# Side-chain preferences of a minibinder against FliJ

The target is FliJ from Neokomagataea, a protein of the flagellar export apparatus. Its binding site is largely helical and includes a short loop.

Target sequence: MEQATLDALYAVRKNELESVEQVFREVVGLEQEAECALVAAQQRIVTERNAAIDAQSDDQAVEAFSAWLPSGQKAVREAEAQRQRIGMDRDCVHAALLDAQAALSVVERLQEDAVEEHKRKALKVEQILLDECAMRPKLTS

Starting sequence of the 85-residue minibinder: MAEQLRLLDELRELRDRVASDETLHTQAGFVNYILAAGELASEAYPGADASDGEDAEGYERIAEAAVEVWEEFLELFRRARRARQ

In silico complex, binder last:
């Protein structure tokens, strides 16, 4: 395969890899935000539980906690679902990242092989020229 | 199925623990048991939403059972409150 064609293919694969790397960084950031939102929702339940316990034998505090708890748990459940959706997106992009890395590696190997073949052909041409000089006299044309 | 069996076992164990737990009469005890029952219901709902057919129905039944346990614990608290007055 021609060297210029391989260099063009390398540039395409490199750009594809860089694009996927950028998407991956973005999804990791979204995953971190979703994790923080989940932790905050979970912490809210801890805070509300502690408030219900710290109310001095106040039965109304237990009733208020019980009335609120479904809303707090729904918030945790929704945050967990969001983190899981983004985690699946991250996994898909990670697979695309590995594929883009592999595709670039294939082109890098082909470039290495082409360089070695060119070197081998150049040495062969030199030997042919040396052999021709040794076997016949020079001609002036 | 394995997740549903785990949730059912945890719900059974929670109900059994309440039946024998002498700390139940404390305000902290009631709050902790109410929270534990609510958490089991909250674990079952994502299973129902992520499933269909018989699997979704199984998770829905578990969520309903956990809500019944939660209501039972709240009624135990209300009964203990009336006895203190």
């Amino acid at each position: 395969m021609e060297q210029a064609t391989l260099d063009a293919l390398y540039a395409v694969r490199k750009n594809e890899l860089e694009s996927v790397e950028q998407v991956f960084r973005e999804v990791v950031g979204l995953e971190q935000e979703a994790e923080c939102a989940l932790v905050a929702a979970q912490q809210r339940i801890v805070t509300e539980r502690n408030a219900a316990i710290d109310a001095q034998s106040d039965d109304q505090a237990v009733e208020a906690f019980s009335a609120w708890l479904p809303s707090g748990q729904k918030a945790v459940r929704e945050a967990e679902a969001q983190r899981q959706r983004i985690g699946m997106d991250r996994d898909c992009v990670h697979a695309a990242l590995l594929d883009a890395q592999a595709a670039l590696s294939v082109v890098e190997r082909l470039q290495e092989d082409a360089v070695e073949e060119h070197k081998r052909k150049a040495l062969k041409v030199e030997q042919i020229l040396l052999d021709e000089c040794a076997m016949r006299p020079k001609l002036t044309s | 199925m394995a997740e549903q069996l785990r949730l059912l076992d945890e719900l059974r164990e929670l109900r059994d623990r309440v039946a024998s737990d002498e700390t139940l009469h404390t305000q902290a005890g009631f709050v902790n048991y109410i929270l534990a029952a609510g958490e089991l219901a909250s674990e079952a709902y994502p299973g129902a939403d992520a499933s269909d057919g018989e699997d979704a129905e199984g998770y829905e039944r578990i969520a309903e059972a956990a809500v019944e346990v939660w209501e039972e614990f709240l009624e135990l608290f209300r009964r203990a409150r009336r006895a203190r007055q």

The site lies between target residues I45 and E80, with the loop at A55 to D58, and the binder meets it with helices 2 and 3. Structures and outcomes are computed rather than measured, each effect reflecting how a predicted interface is rated. Every mutant is built from and compared with the incumbent, the best design so far. Residues belong to the binder unless assigned to the target.

## 1. I to V at position 34

Mutating I to V at position 34, compared with the starting design, is predicted to reduce affinity for the target. I34, in helix 2, only grazes target V62, S66 and L69. Valine is a carbon shorter and may fall out of reach, although the mutant has no reliable pose to confirm this. I34 stays.

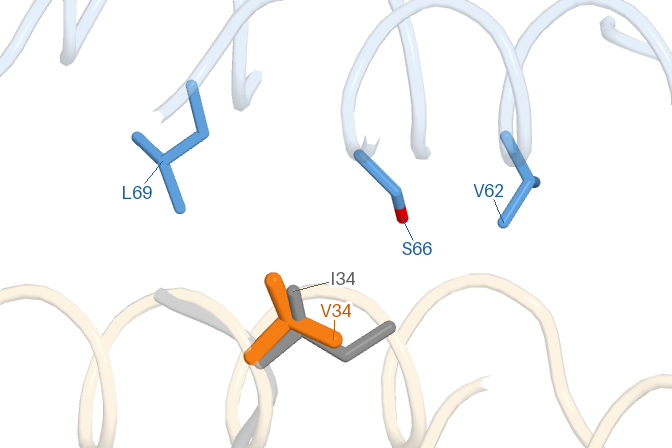
I to V at position 34 beside target V62, S66 and L69, with the old side chain gray, the new one orange and target residues blue. Here and below, any dashes link polar atoms that lie close in one sampled model; the text counts only contacts that most of the models share.

## 2. Q to I at position 27

The mutant with Q to I at position 27 is set against the incumbent, and its predicted binding is inferior. Q27, in helix 2, hydrogen bonds to the target backbone at A52 and D58 and rests against target S57 and V62. Isoleucine's side chain cannot form such bonds, a likely cause, though its placement is uncertain. Q27 is kept.

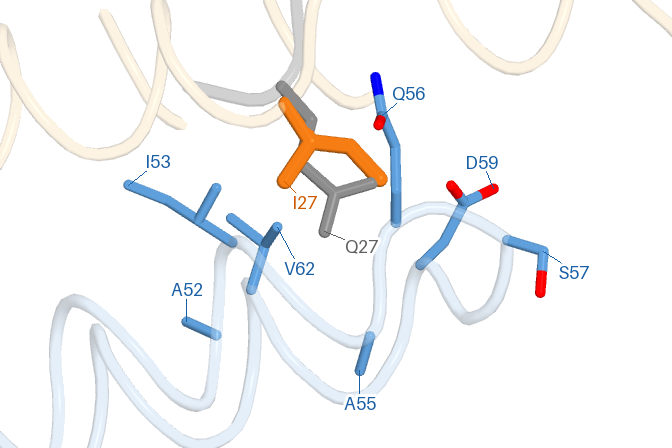
Q to I at position 27, with target A52, S57 and V62.

## 3. V to I at position 31

Engineered into the incumbent, V to I at position 31 roughly preserves modelled binding. V31, in helix 2, sits on a hydrophobic patch formed by target A52, I53, V62 and F65. A similar branched side chain may be tolerated there, but the mutant cannot be positioned with confidence. Valine remains.

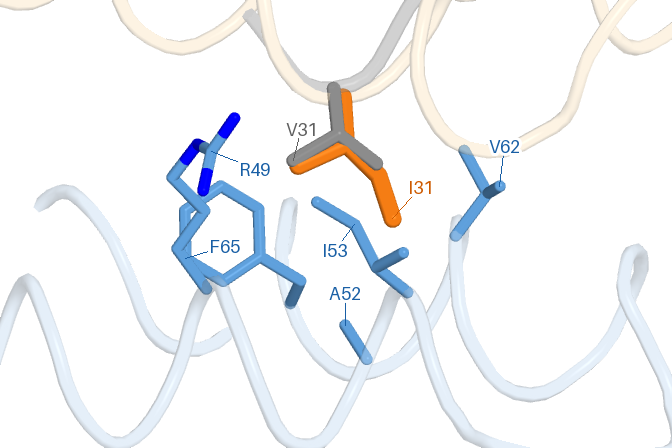
V to I at position 31, with target A52, I53, V62 and F65.

## 4. S to D at position 42

Carrying S to D at position 42, the modelled complex appears more stable than the incumbent. This helix 2 residue exchanges a hydrogen bond to target R77 for a salt bridge and now packs against target Q73 and R77. Elsewhere, Q27 shifts from target S57 to Q56, and R81 loses its salt bridge to target D59. The new contacts may outweigh that loss in this background, and the mutant becomes the incumbent.

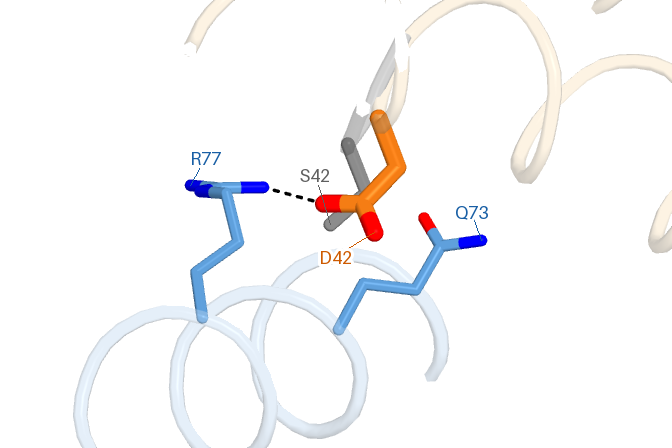
S to D at position 42, with target Q73 and R77.

## 5. L to I at position 35

Mutating L to I at position 35 is predicted to lower affinity relative to the incumbent. L35, in helix 2, lies against target R49, F65 and L69. No dependable pose emerges, but isoleucine has the same volume and branches nearer the backbone, so shape probably matters. Leucine is retained.

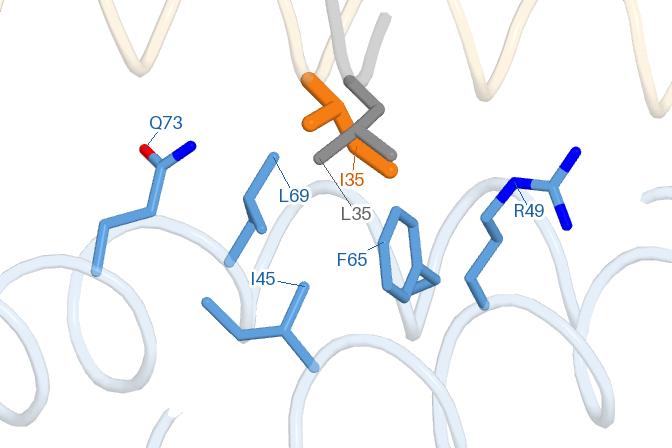
L to I at position 35, with target R49, F65 and L69.

## 6. G to P at position 38, F to Y at position 77, R to L at position 78

A mutant combining G to P at position 38, F to Y at position 77 and R to L at position 78 is far inferior to the incumbent in predicted binding. In the incumbent, the G38 backbone hydrogen bonds to target Q73. On helix 3, F77 contacts target D59 and V62, and R78 pairs with target E63. Proline could distort helix 2, tyrosine adds a polar group, and leucine cannot form a salt bridge. The complex is unresolved and the effects are inseparable, and none of the mutations is kept.

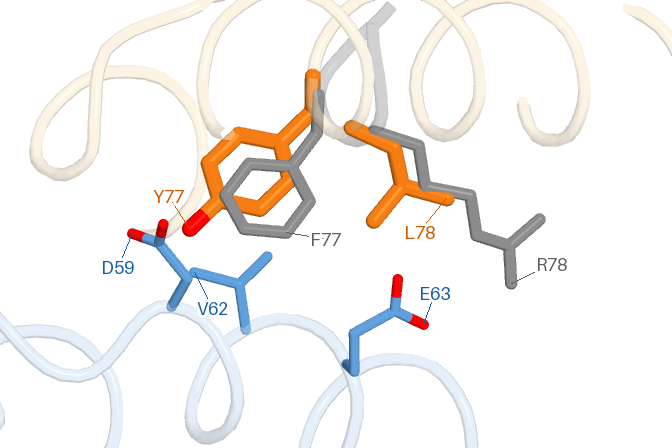
F to Y at position 77 and R to L at position 78, overlaid on the incumbent's pose beside target D59, V62 and E63.

## 7. Q to M at position 27

Introduced into the incumbent, Q to M at position 27 greatly loosens predicted binding. Here Q27 bonds to the target backbone at A52, A55 and D58. Methionine has a similar length but no amide, which suggests that filling the space is insufficient. The mutant lacks a trustworthy pose and is set aside.

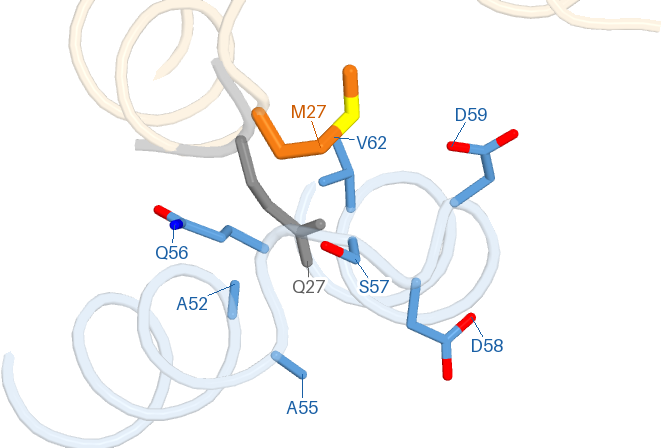
Q to M at position 27, with target A52, A55, Q56 and D58.

## 8. D to N at position 42

With D to N at position 42, the computed complex appears about as stable as the incumbent. Asparagine keeps the packing against target Q73 and R77 and replaces the salt bridge with a hydrogen bond, while Q27 loses its bond to target D58. The negative charge therefore seems dispensable, though D42 stays.

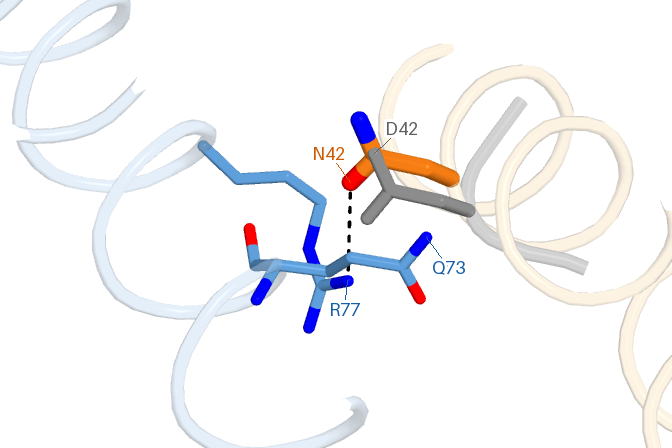
D to N at position 42, with target Q73 and R77.

## 9. V to F at position 31

Compared with the incumbent, V to F at position 31 is predicted to reduce affinity sharply. V31 is surrounded by target R49, A52, I53, V62 and F65. An aromatic ring is probably too bulky for this space, although no reliable structure shows a clash. Valine is kept.

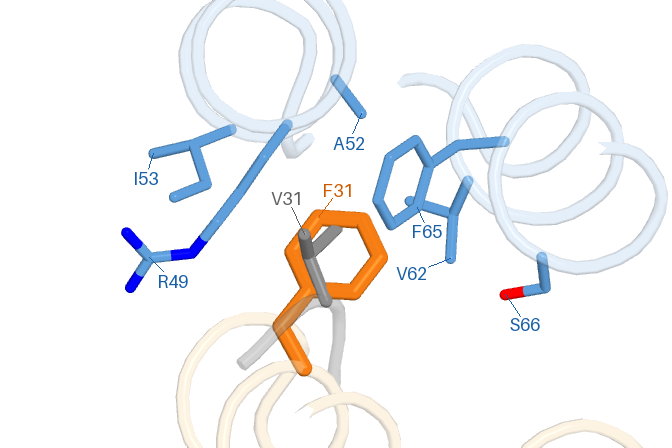
V to F at position 31, with target R49, A52, I53, V62 and F65.

## 10. Q to P at position 27

Set against the incumbent, the mutant with Q to P at position 27 shows far poorer predicted binding. Proline removes the amide that engages the target backbone in and beside the loop, and it may also strain helix 2. The binding arrangement is uncertain, and the incumbent stands.

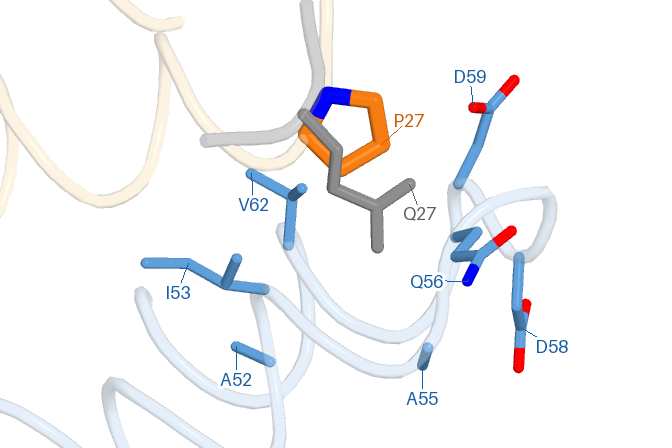
Q to P at position 27, overlaid on the incumbent's pose beside target A52, A55 and D58.

## 11. V to R at position 31

Placed in the incumbent, V to R at position 31 greatly weakens modelled binding. Arginine would bring a long, charged side chain into valine's mostly hydrophobic niche, near the like charge of target R49. Without a credible pose, that explanation remains an inference. V31 stays.

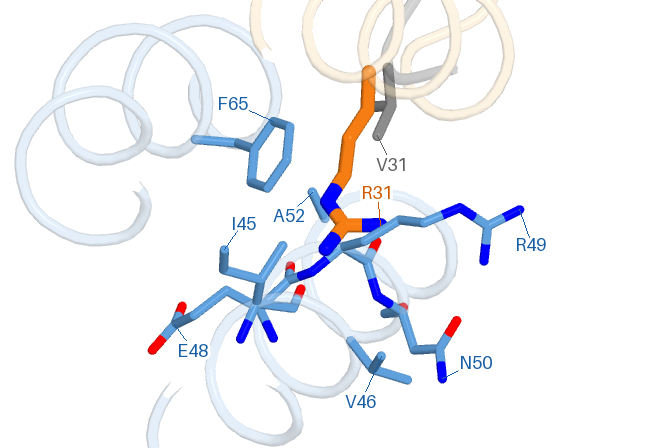
V to R at position 31, overlaid on the incumbent's pose beside target R49, A52 and F65.

## 12. P to R at position 46

Carrying P to R at position 46, the predicted complex appears more stable than the incumbent. Both residues lean on target R77. W70 gains a hydrogen bond to target S66, but Q27 loses its bond to target D58, and R81 and R84 lose salt bridges to target E63 and D59, respectively. These contacts do not readily explain the gain; removing proline may favor helix 2. R46 is carried forward.

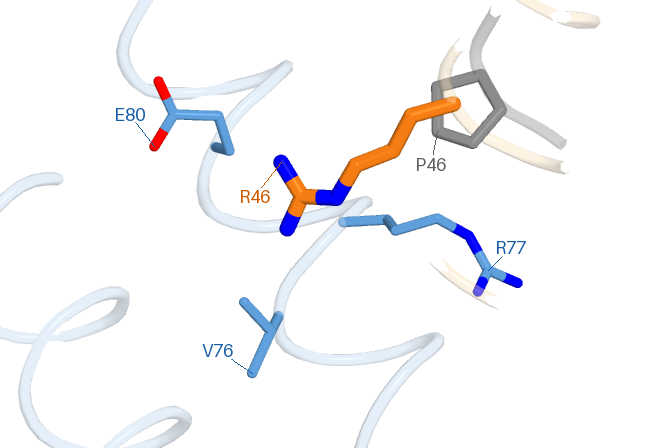
P to R at position 46, with target V76, R77 and E80.

## 13. R to Q at position 78

Mutating R to Q at position 78 is expected to reduce affinity relative to the incumbent. R78 packs against target E63 and forms a salt bridge with it, whereas the shorter, neutral glutamine hardly reaches it. Q27 also trades its bonds to target A52 and A55 for bonds to target S57 and D58, and L35 parts from target R49. The lost charge pair is a plausible cause, and R78 is retained.

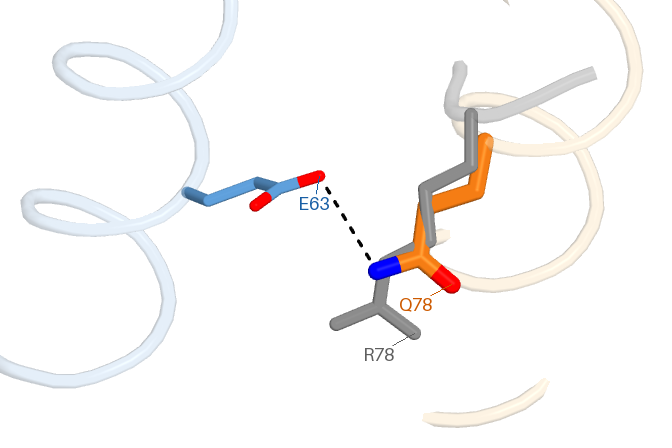
R to Q at position 78, with target E63.

## 14. Q to M at position 27, with R46 present

When Q to M at position 27 is set against the current incumbent, its predicted binding is again far inferior. Methionine cannot replace glutamine's bonds to the backbone of target A52 and A55, and no firm pose results. The apparent need for those bonds persists in this background, and Q27 stays.

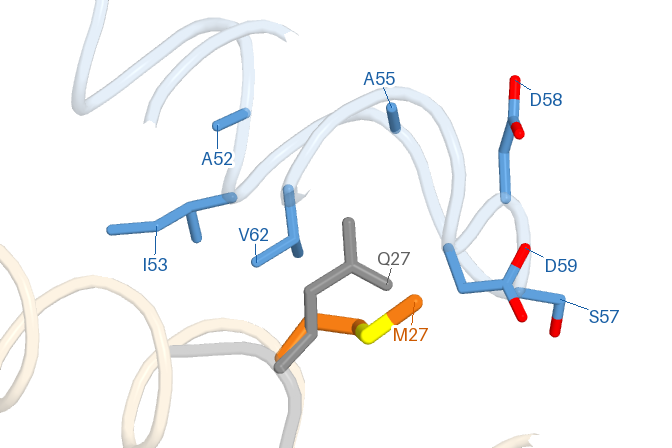
Q to M at position 27, with target A52, A55, S57 and V62.

## 15. D to S at position 42

Engineered into the incumbent, D to S at position 42 tightens predicted binding. Serine hydrogen bonds to target R77 in place of the salt bridge and still touches target Q73. Q27 regains its bond to target D58 and R81 its salt bridge to target E63, while R46 leaves target R77. This reverses the ranking seen with mutant 4. Only position 46 differs between the two comparisons, so the preference appears to depend on that neighbor. S42 is adopted.

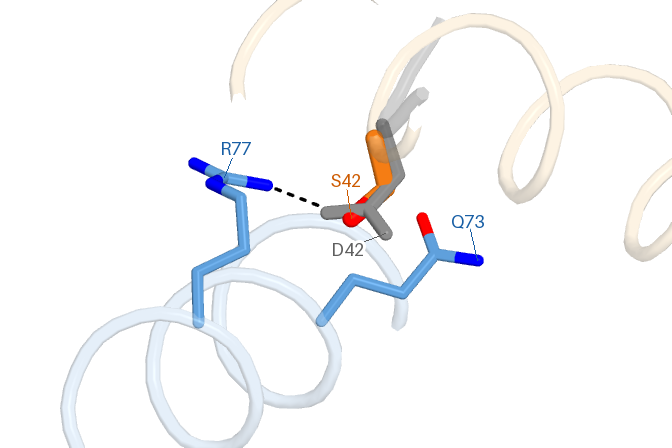
D to S at position 42, with target Q73 and R77.

## 16. Y to L at position 45, V to H at position 67, W to M at position 70

Carrying Y to L at position 45, V to H at position 67 and W to M at position 70, the modelled complex appears more stable than the incumbent. On helix 2, L45 keeps tyrosine's contact with target R77. On helix 3, position 67 makes no consistent target contact before or after, and M70 retains target P70 but gives up target S66. I34, R46 and L74 gain packing against target F65, R77 and E63, respectively, while the bonds regained in mutant 15 disappear. The helices may settle more closely, but no single mutation can be credited. All three are kept.

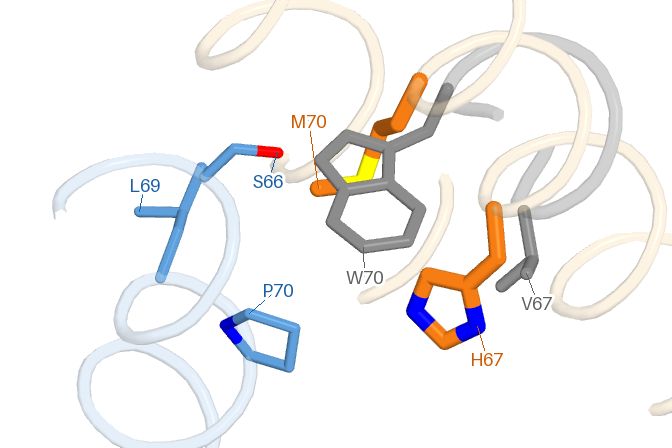
W to M at position 70 and V to H at position 67, with target S66, L69 and P70.

## 17. Q to K at position 27, G to F at position 38, F to Y at position 77

Together, Q to K at position 27, G to F at position 38 and F to Y at position 77 are predicted to reduce affinity far below the incumbent's. K27 bonds to target D54 and S57 but lacks glutamine's bonds to target A52 and A55. F38 packs against target I45, L69 and Q73, where glycine made little contact, and Y77 hydrogen bonds to target D59 instead of packing against it. Although F30 and S42 also gain contacts, V31 loses target A52 and V62, and I34 loses target F65. Disturbed central packing may outweigh the gains, but the responsible mutation is not isolated. The incumbent stands.

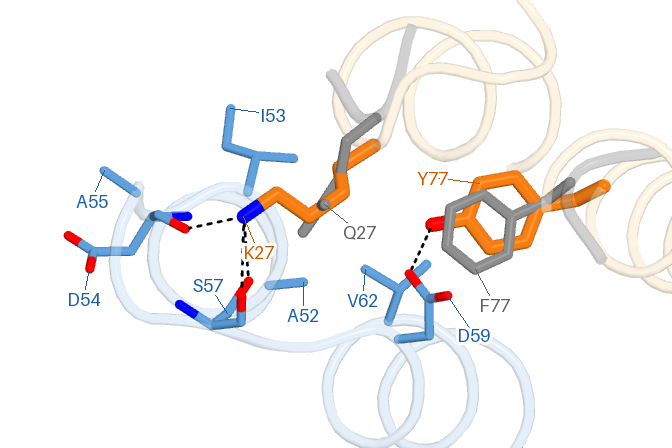
Q to K at position 27 and F to Y at position 77, with target A52, D54, S57, D59 and V62.

## The best design and what the predictions favor

Mutant 16 is the best design overall: MAEQLRLLDELRELRDRVASDETLHTQAGFVNYILAAGELASEALRGADASDGEDAEGYERIAEAAHEVMEEFLELFRRARRARQ

It differs from the start by L45, R46, H67 and M70. Its predicted binding is far better, and its interface is modelled with confidence.

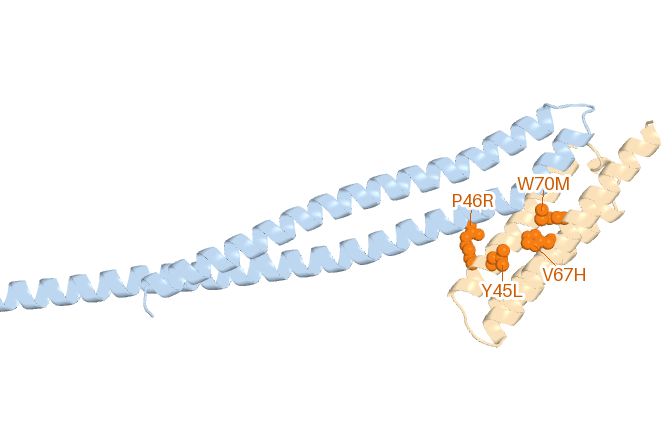
The final complex, with the target pale blue, the binder pale orange and side chains that differ from the start as orange spheres.

On helix 2, the predictions favor glutamine at position 27 to hydrogen bond with the target backbone around the loop. They also favor closely fitting aliphatic residues around target F65: valine or possibly isoleucine at position 31, isoleucine at 34 and leucine at 35. Near target R77, position 42 suits a small polar residue, with serine preferred to aspartate once R46 is present. In the final model, R46 also pairs with target E80.

On helix 3, arginine is favored at position 78, opposite target E63. L74, F77 and R81 supply further contacts but are never varied alone, and L45, H67 and M70 are supported only as a set. The predictions argue against removing the amide at position 27, placing an aromatic ring or arginine at 31, shortening 34, moving the branch at 35 or neutralizing 78.